# Reviewing a helical minibinder against a bacterial thioesterase domain

The surface covered by the binder was mostly β-sheet, with exposed isoleucines among threonines and glutamines and charged side chains around the edges. It belonged to a bacterial thioesterase domain-containing protein, and the 65-residue minibinder laid two helices across it.

Target sequence: MNPESAHLISKAISGPFAKHLSISVVEAKTGHAVLEMPIGKIHKEIDGKVSYGAIVALADTTIGIGARTVMGKGEESATLEIQIIQLEQTSASHLISNSIIRREDDMLITGTVTVSDKHGNEIAIGQGTFAIFQANQSPTHIKTSAPS

Starting binder: QSDEEYRRLFRRLARMLDRAIRRLEEAGDDGDDAEIAIIAEEIAHLARLLKRLIKAMKKRGISIQ

A model of the two together, with the target as the first chain:
């Protein structure tokens, strides 16, 4: 993994939203990212279950960081598609998220993500597809502000 | 989560699996043992995700077809 990707991954996880949710990187290597999120009061709905939004945020961050591990210097990405499905409700005190990423060619990344508890129960799964472009080729209509 | 969201994920994962199988055939024809091993693990992973998704859809009464 090149230094620019490592820096961008570190910067992405250091933002106020990831810090607010206590999301941290356990491992990031080419085509693979593992993140974790300890569950506190802010993550829970009134019924004590982990919120759908927290689970989706963890999964989305995990697949996005995974995508960065297969991108090179000067490359940017735009989300073409991302879908995360919660498979079951959970009261777990800690969640682990794992993405597996394939770079299909110079323009396309695909991947999957799985969120589980420490017992291996699968809480959510997802799929994402990302377009890759060079920062200097189409800057005005492919900026990373596109919705996930 | 709507029924269509489940079906859409199923179609996306199924498409990824189909593409991986085609890549496995190409690697097999090329005799690329390292690539064969990588793709085989990818296929197994996708199959596990599809199995879990189908189970969830069946539990919720969502048509698989």
């Amino acid at each position: 993994m090149n230094p620019e990707s490592a820096h961008l991954i570190s910067k992405a996880i250091s933002g106020p939203f990831a810090k607010h949710l206590s999301i941290s990187v356990v491992e990031a290597k080419t085509g693979h990212a593992v993140l974790e999120m300890p569950i506190g009061k802010i993550h829970k709905e009134i019924d004590g279950k982990v919120s759908y939004g927290a689970i989706v945020a963890l999964a989305d961050t995990t697949i996005g960081i995974g995508a960065r591990t297969v991108m090179g210097k000067g490359e940017e990405s735009a989300t073409l598609e991302i879908q995360i499905i919660q498979l079951e409700q959970t009261s777990a005190s800690h969640l682990i998220s794992n993405s597996i990423i394939r770079r299909e060619d110079d323009m396309l990344i695909t991947g999957t993500v799985t969120v589980s508890d420490k017992h291996g129960n699968e809480i959510a799964i997802g799929q994402g597809t990302f377009a890759i472009f060079q920062a200097n080729q189409s800057p005005t209509h492919i900026k990373t502000s596109a919705p996930s | 989560q709507s029924d269509e969201e489940y079906r859409r994920l199923f179609r996306r994962l199924a498409r990824m699996l189909d593409r991986a199988i085609r890549r496995l055939e190409e690697a097999g024809d090329d005799g690329d043992d390292a690539e064969i091993a990588i793709i085989a693990e990818e296929i197994a992973h996708l199959a596990r995700l599809l199995k879990r998704l189908i189970k969830a859809m069946k539990k919720r009464g969502i048509s698989i077809q």

All structures and binding outcomes here were computed, not measured. Each mutant was built on the best design so far and compared with it.

## p.Glu35Ser + p.Leu53Phe

This mutant was predicted to bind much worse. In the binder's second helix, Leu53 had rested against target Ile125, whereas phenylalanine lay against target Ile85 and Leu87. Ser35 gave up a marginal contact with target Arg102, and binder Gln1 and Arg8 lost contacts too, suggesting that the larger ring disturbed the fit.

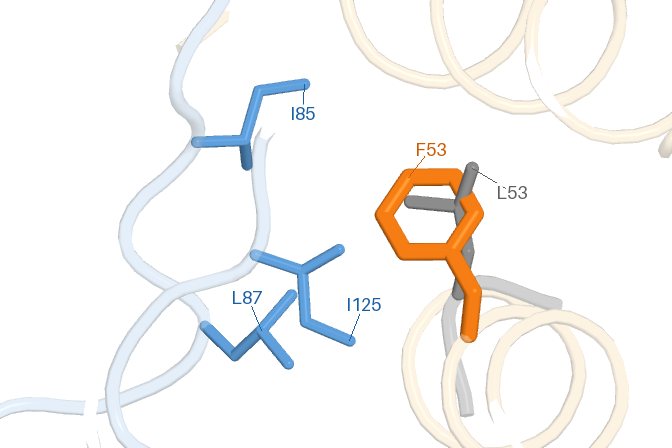
The p.Leu53Phe change near target Ile85, Leu87 and Ile125, with the old side chain gray, the new one orange and target residues blue. Dashes in these pictures mark polar contacts in a single prediction; only those that persist from model to model count as bonds in the text.

## p.Tyr6Asp + p.Leu46Met + p.Leu49Met

These changes were predicted to diminish binding sharply. In the first helix, binder Tyr6 had covered target Ile85, which the short, charged aspartate hardly reached. Met46 made no lasting contact, while Met49 kept target Thr112 and added Ile125. New salt bridges to target Arg102 and Glu104 did not compensate.

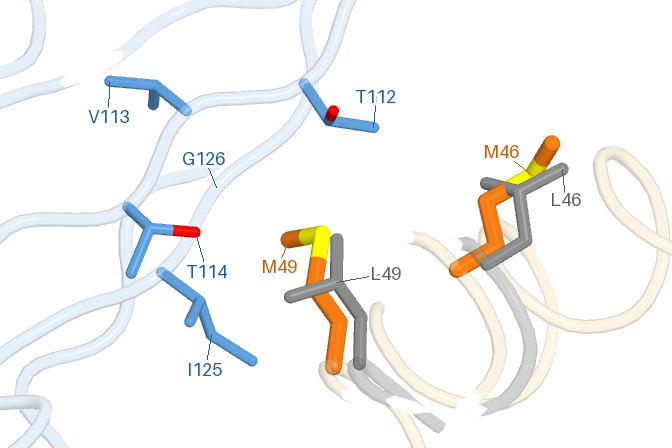
The p.Leu49Met and p.Leu46Met changes near target Thr112, Thr114 and Ile125.

## p.Tyr6Thr + p.Glu42Met + p.Leu53Val

The mutant was expected to be a far weaker binder, and it could not be placed reliably on the target. Shorter, branched side chains at binder positions 6 and 53 may have left target Ile85 and Ile125 uncovered. Met42 also removed a negative charge near target Arg102.

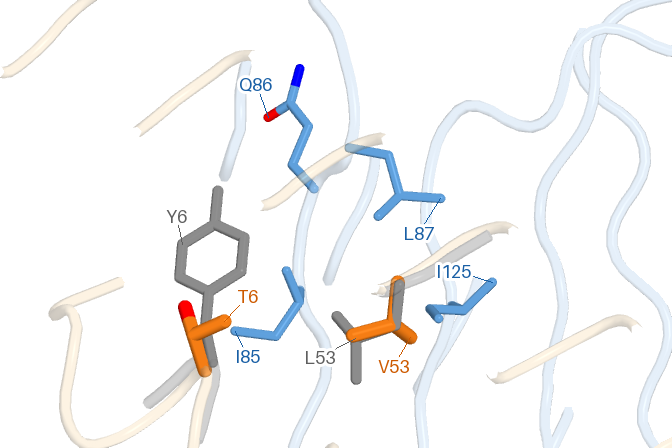
The p.Tyr6Thr and p.Leu53Val changes, overlaid on the earlier pose, near target Ile85 and Ile125.

## p.Glu42Asp + p.Ala56Met

Much worse binding was predicted, with no dependable docked arrangement. Binder Glu42 and Ala56 had only grazed target Arg102 and Leu87, respectively. Methionine may have needed more room than alanine left, but those faint contacts explained little.

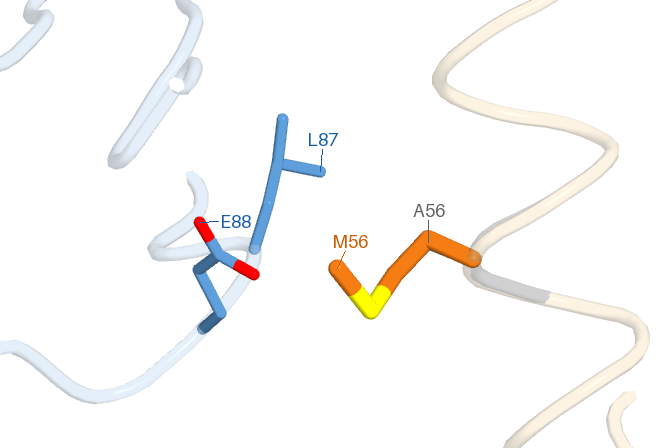
The p.Ala56Met change, overlaid on the earlier pose, near target Leu87 and Glu88.

## p.Arg8Asp + p.Arg52Trp

This pair was predicted to diminish binding. Binder Arg52 had leaned on target Leu87 and formed a salt bridge with Glu122, a combination suited to its long stem and charged tip. Tryptophan merely lay against that glutamate. Binder Asp8 also lost most of the arginine's contact with target Gln83.

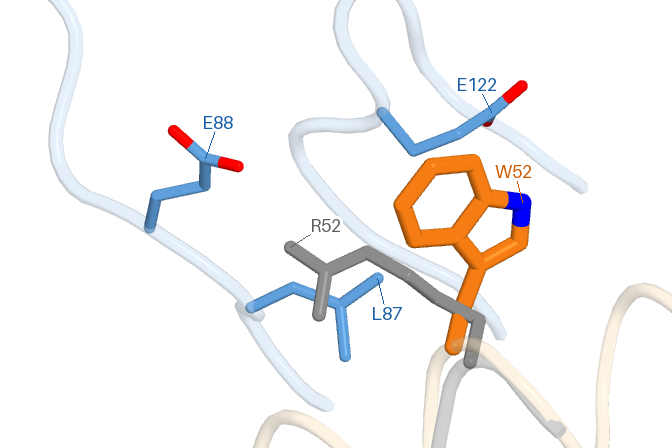
The p.Arg52Trp change near target Leu87, Glu88 and Glu122.

## p.Glu5Lys + p.His45Phe

A far weaker binder was expected, and its position on the target was uncertain. Binder His45 had touched target Ile100 and hydrogen-bonded to Thr112, a bond that a phenylalanine side chain cannot make. Lys5 reversed the charge where binder Glu5 had made a backbone hydrogen bond with target Gln83.

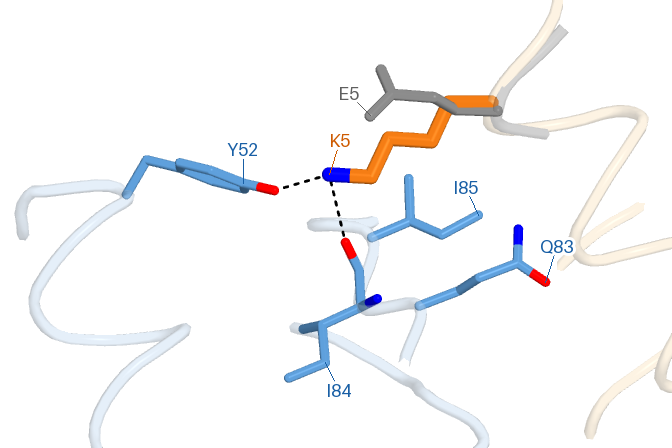
The p.Glu5Lys change near target Tyr52, Gln83, Ile84 and Ile85.

## p.Tyr6Phe + p.Leu53Ala + p.Ala56Leu

The combination was predicted to bind far worse, and no convincing complex emerged. Binder Phe6 retained a ring, but Ala53 removed most of the side chain that had met target Ile125, and Leu56 added bulk beside target Leu87. The second helix may therefore have seated poorly.

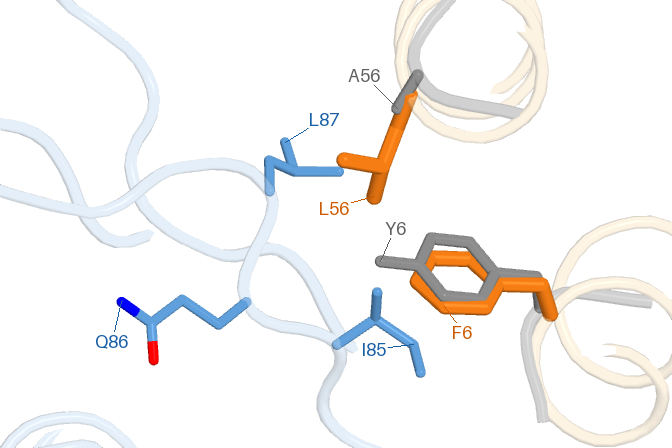
The p.Tyr6Phe and p.Ala56Leu changes, overlaid on the earlier pose, near target Ile85, Gln86 and Leu87.

## p.Tyr6Leu + p.Arg12Met

This mutant was expected to be a weaker binder. Binder Leu6 still met target Ile85, and Met12 kept target Gln127 but lost the arginine's salt bridge to Glu81. Binder Arg60 gained a hydrogen bond to the backbone of target Gln86. These contacts did not establish which change was costly.

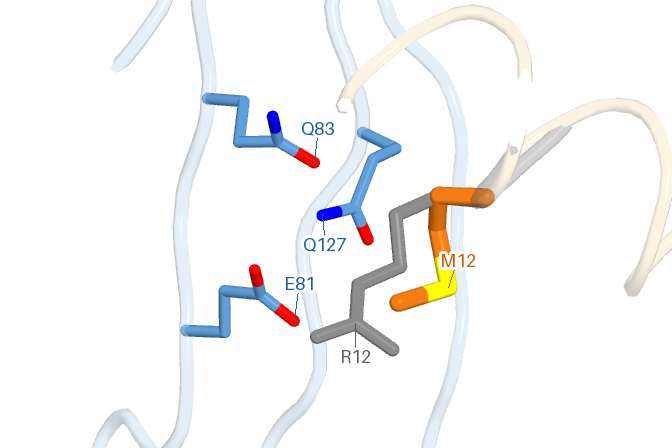
The p.Arg12Met change near target Glu81, Gln83 and Gln127.

## p.Gln1Glu + p.Glu5Arg + p.Arg60Gln

Binding was predicted to be worse. Binder Gln1 and Arg60 had hydrogen-bonded to the target backbone at Gln86 and Leu87, respectively, and neither replacement did so. Binder Arg5 bonded to target Tyr52 and the Ile84 backbone and touched Ile85, apparently too little to offset those losses.

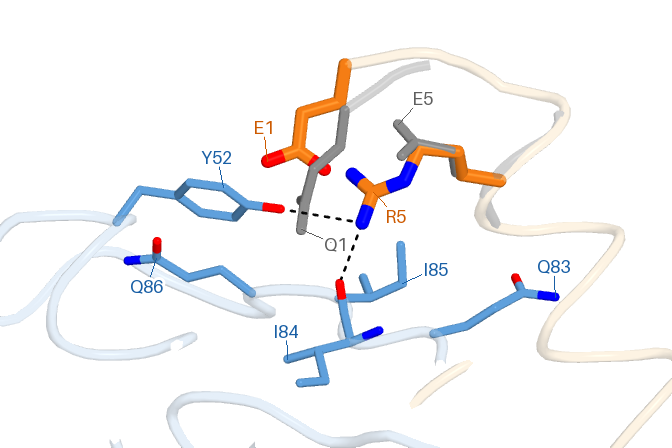
The p.Glu5Arg and p.Gln1Glu changes near target Tyr52, Ile84, Ile85 and Gln86.

## p.Arg19Gln + p.Arg52Glu

The two changes were predicted to diminish binding greatly. At binder position 52, the salt bridge to target Glu122 became a probably repulsive pairing of negative charges, although binder Arg48 picked up a bridge to that glutamate. Binder Gln19 lost a slight contact with target Glu104.

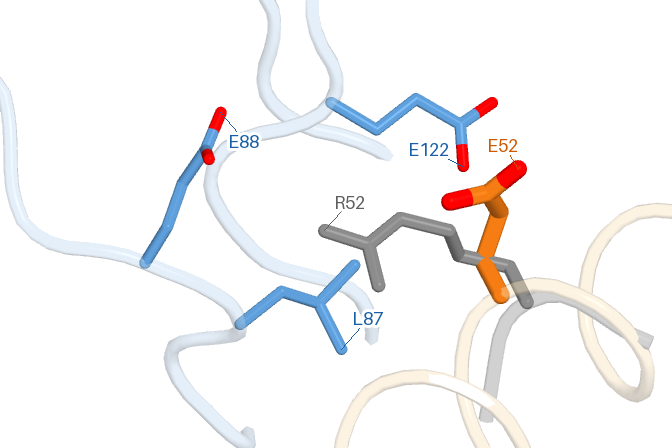
The p.Arg52Glu change near target Leu87, Glu88 and Glu122.

## p.Leu13Phe + p.Arg23Tyr

This mutant was predicted to bind better and became the best design so far. In the first helix, Leu13 had scarcely reached the sheet, whereas phenylalanine settled against target Thr112, Ile125 and Gly126. Because glycine has no side chain, it plausibly left room for the ring.

Binder Tyr23 kept the contact with target Arg102 without arginine's repelling charge, and it hydrogen-bonded to target Glu104. Binder Glu42 also gained a salt bridge to Arg102. Either change could have driven the gain, and both were carried forward.

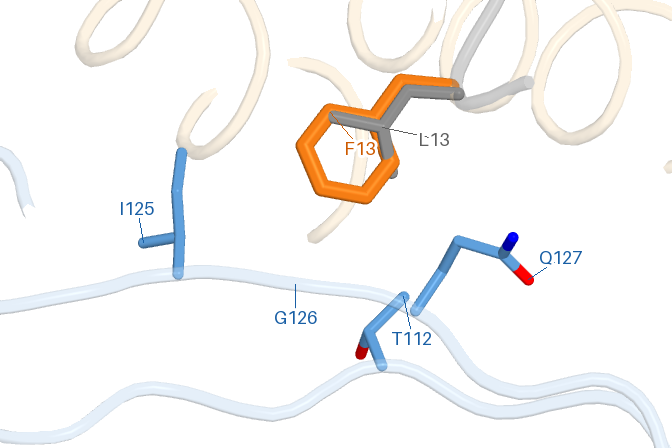
The p.Leu13Phe change near target Thr112, Ile125, Gly126 and Gln127.

## p.Gln1Val + p.Glu5Leu + p.Leu9Tyr

The prediction was for much worse binding, without a trustworthy placement. Binder Leu9 had nestled among target Gln83, Ile85, Ile125, Gly126 and Gln127, where tyrosine may have been too large. Val1 removed the amide of a residue that had bonded to the target backbone, while Leu5 replaced a glutamate that by then made little contact.

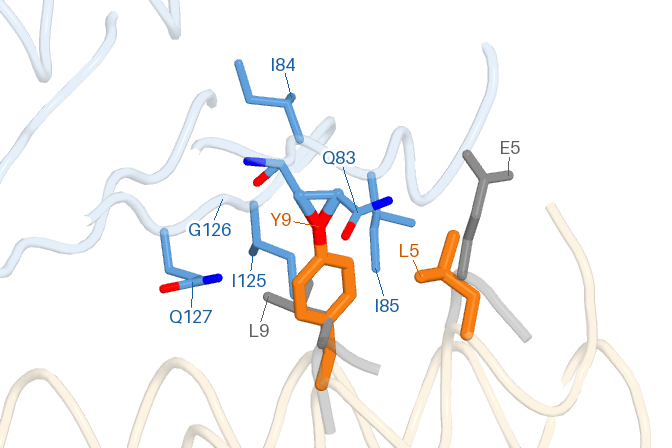
The p.Leu9Tyr and p.Glu5Leu changes near target Gln83, Ile85, Ile125 and Gln127.

## p.Gln1Asn + p.Ala56Ile

This pair was expected to make a much weaker binder. The shorter binder Asn1 kept target Ile85 but lost Tyr52 and the hydrogen bond to Gln86. Binder Ile56 reached target Leu87, yet binder Arg52 left that leucine and Phe13 left target Ile125. The added bulk may have displaced more useful contacts.

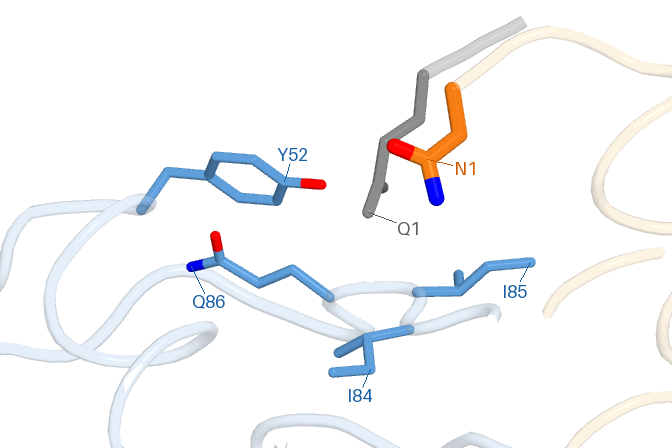
The p.Gln1Asn change near target Tyr52, Ile85 and Gln86.

## p.Arg8Ser + p.Arg12Ala + p.His45Asn

These changes were predicted to boost binding, and all were carried forward in the new best design so far. Binder Ser8 hydrogen-bonded to target Gln83, which the arginine had only brushed. Ala12 kept target Gln127 but gave up the salt bridge to Glu81, so that bridge was evidently dispensable here.

Binder Asn45 preserved the contact with target Ile100 and the hydrogen bond to Thr112. Binder Met16 moved from Thr112 to target Gln127, and Arg48 gained a hydrogen bond to target Thr114. Smaller side chains may have let the helices settle more comfortably, though no change was tested alone.

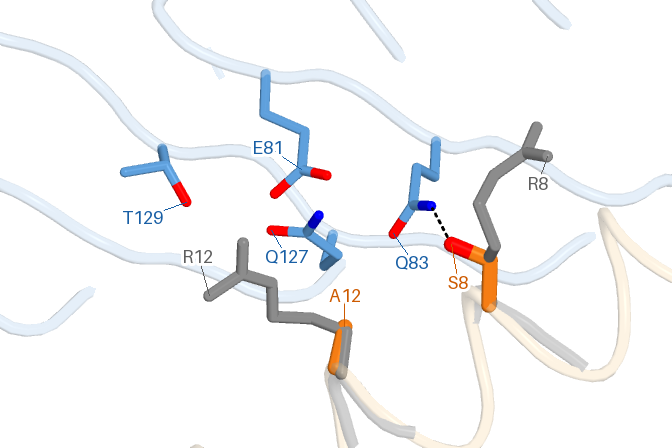
The p.Arg12Ala and p.Arg8Ser changes near target Glu81, Gln83 and Gln127.

## p.Ile39Glu + p.Glu42Tyr + p.Arg52Tyr

The mutant was predicted to bind worse. Binder Glu39 formed a salt bridge with target Arg102, but the bridges from binder positions 35 and 42 disappeared, with Tyr42 instead lying against target Ile100 and Arg102. Like the earlier tryptophan, the new tyrosine at binder position 52 touched target Glu122 without matching its charge and lost Leu87.

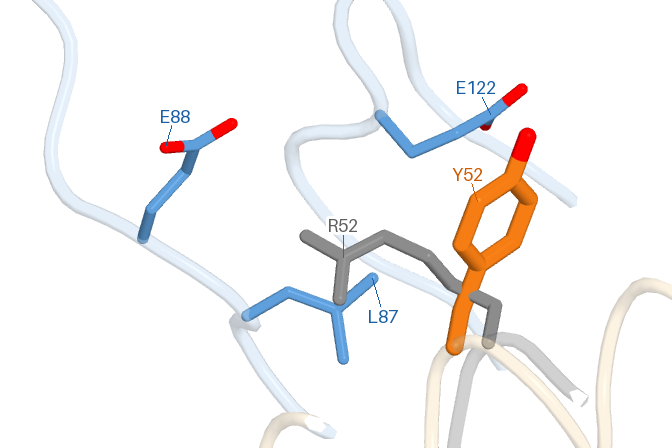
The p.Arg52Tyr change near target Leu87, Glu88 and Glu122.

## p.Tyr6His + p.Asp33Glu

Predicted binding was essentially unchanged, and the pair was not kept. Binder His6 covered target Ile85 as tyrosine had, suggesting that another ring could serve there. Neither acid at binder position 33 made sustained contact with the target.

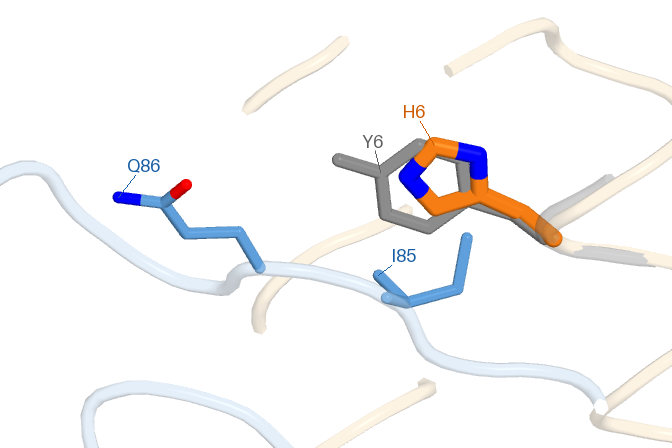
The p.Tyr6His change near target Ile85 and Gln86.

## p.Gln1Tyr + p.Leu9Asp + p.Ala56Leu

A much weaker binder was expected, with its docking left unresolved. Binder Asp9 put a charge where leucine had met target Ile85 and Ile125, probably a poor match for that nonpolar patch. Tyr1 replaced the hydrogen-bonding glutamine, and Leu56 again added bulk near target Leu87.

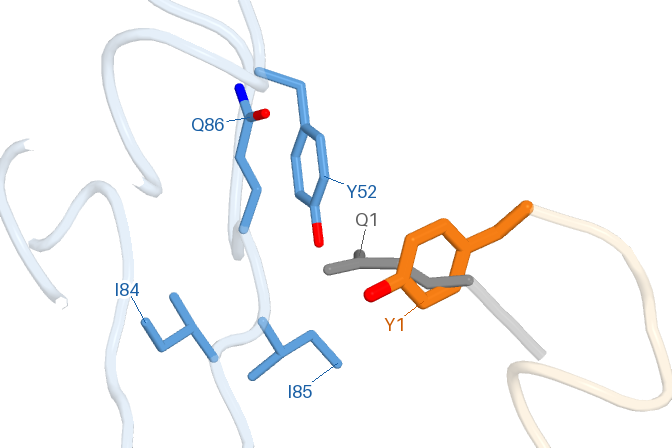
The p.Gln1Tyr change near target Tyr52, Ile85 and Gln86.

## p.Leu9Phe + p.Asn45Phe + p.Leu49Glu

Together these were predicted to diminish binding severely. Binder Phe9 kept leucine's contacts and added target Gln83, but binder Phe13 lost target Ile125 and Gly126, possibly through crowding. Binder Phe45 touched target Ile100 and Thr114 but lost the hydrogen bond to Thr112. Binder Glu49 abandoned target Thr112 and Ile125 and brought a negative charge close to Glu122.

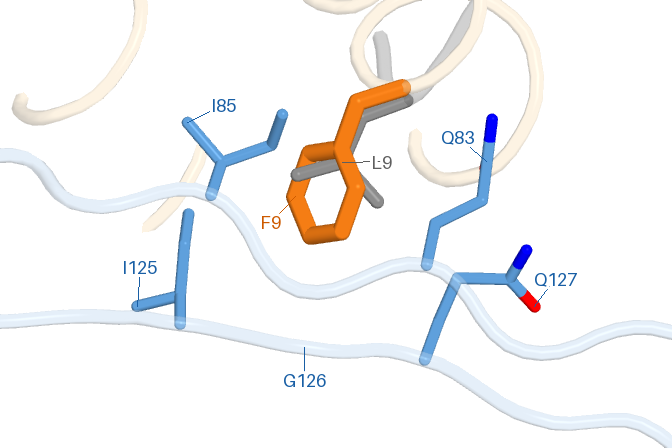
The p.Leu9Phe change near target Gln83, Ile85, Ile125, Gly126 and Gln127.

## The resulting design

The best design overall carried p.Arg8Ser + p.Arg12Ala + p.Leu13Phe + p.Arg23Tyr + p.His45Asn. It was predicted to bind far better than the starting design, and its interface was modelled with confidence.

Final binder: QSDEEYRSLFRAFARMLDRAIRYLEEAGDDGDDAEIAIIAEEIANLARLLKRLIKAMKKRGISIQ

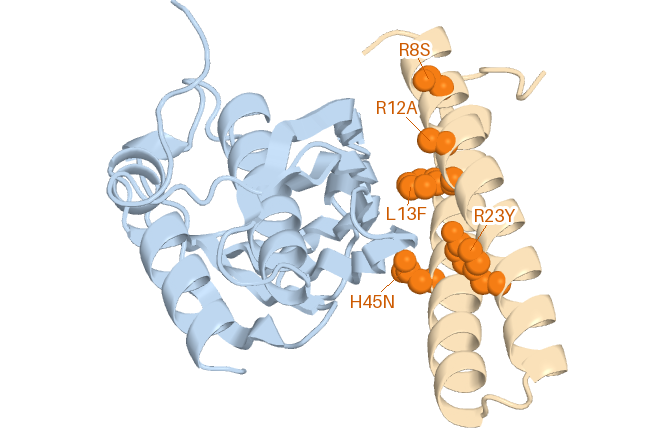
The final complex, with the target pale blue, the binder pale orange and the side chains that differ from the start shown as orange spheres.

## What this target wants from a binder

Every mutant combined changes, so preferences at single positions remained inferences. At the center, the predictions favored nonpolar cover for target Ile85, Ile125 and Gly126. This came from leucines at binder positions 9, 49 and 53, phenylalanine at 13, and tyrosine or histidine at 6.

Around that core, they favored compact binder residues, namely Ser8 bonding to target Gln83, Ala12 beside Gln127 and Asn45 bonding to Thr112. Binder Gln1 held the target backbone at Gln86. At the charged edges, the favored arrangement set binder Arg48 and Arg52 against target Glu122, binder Glu35 and Glu42 against target Arg102, and binder Arg19 and Tyr23 against target Glu104.

The predictions argued against like charges facing target Glu122 or Arg102, a charge or a ring at binder position 9, and phenylalanine at 45. Every mutant that enlarged binder Ala56 or replaced Gln1, Arg52 or Leu53 was also predicted to bind worse.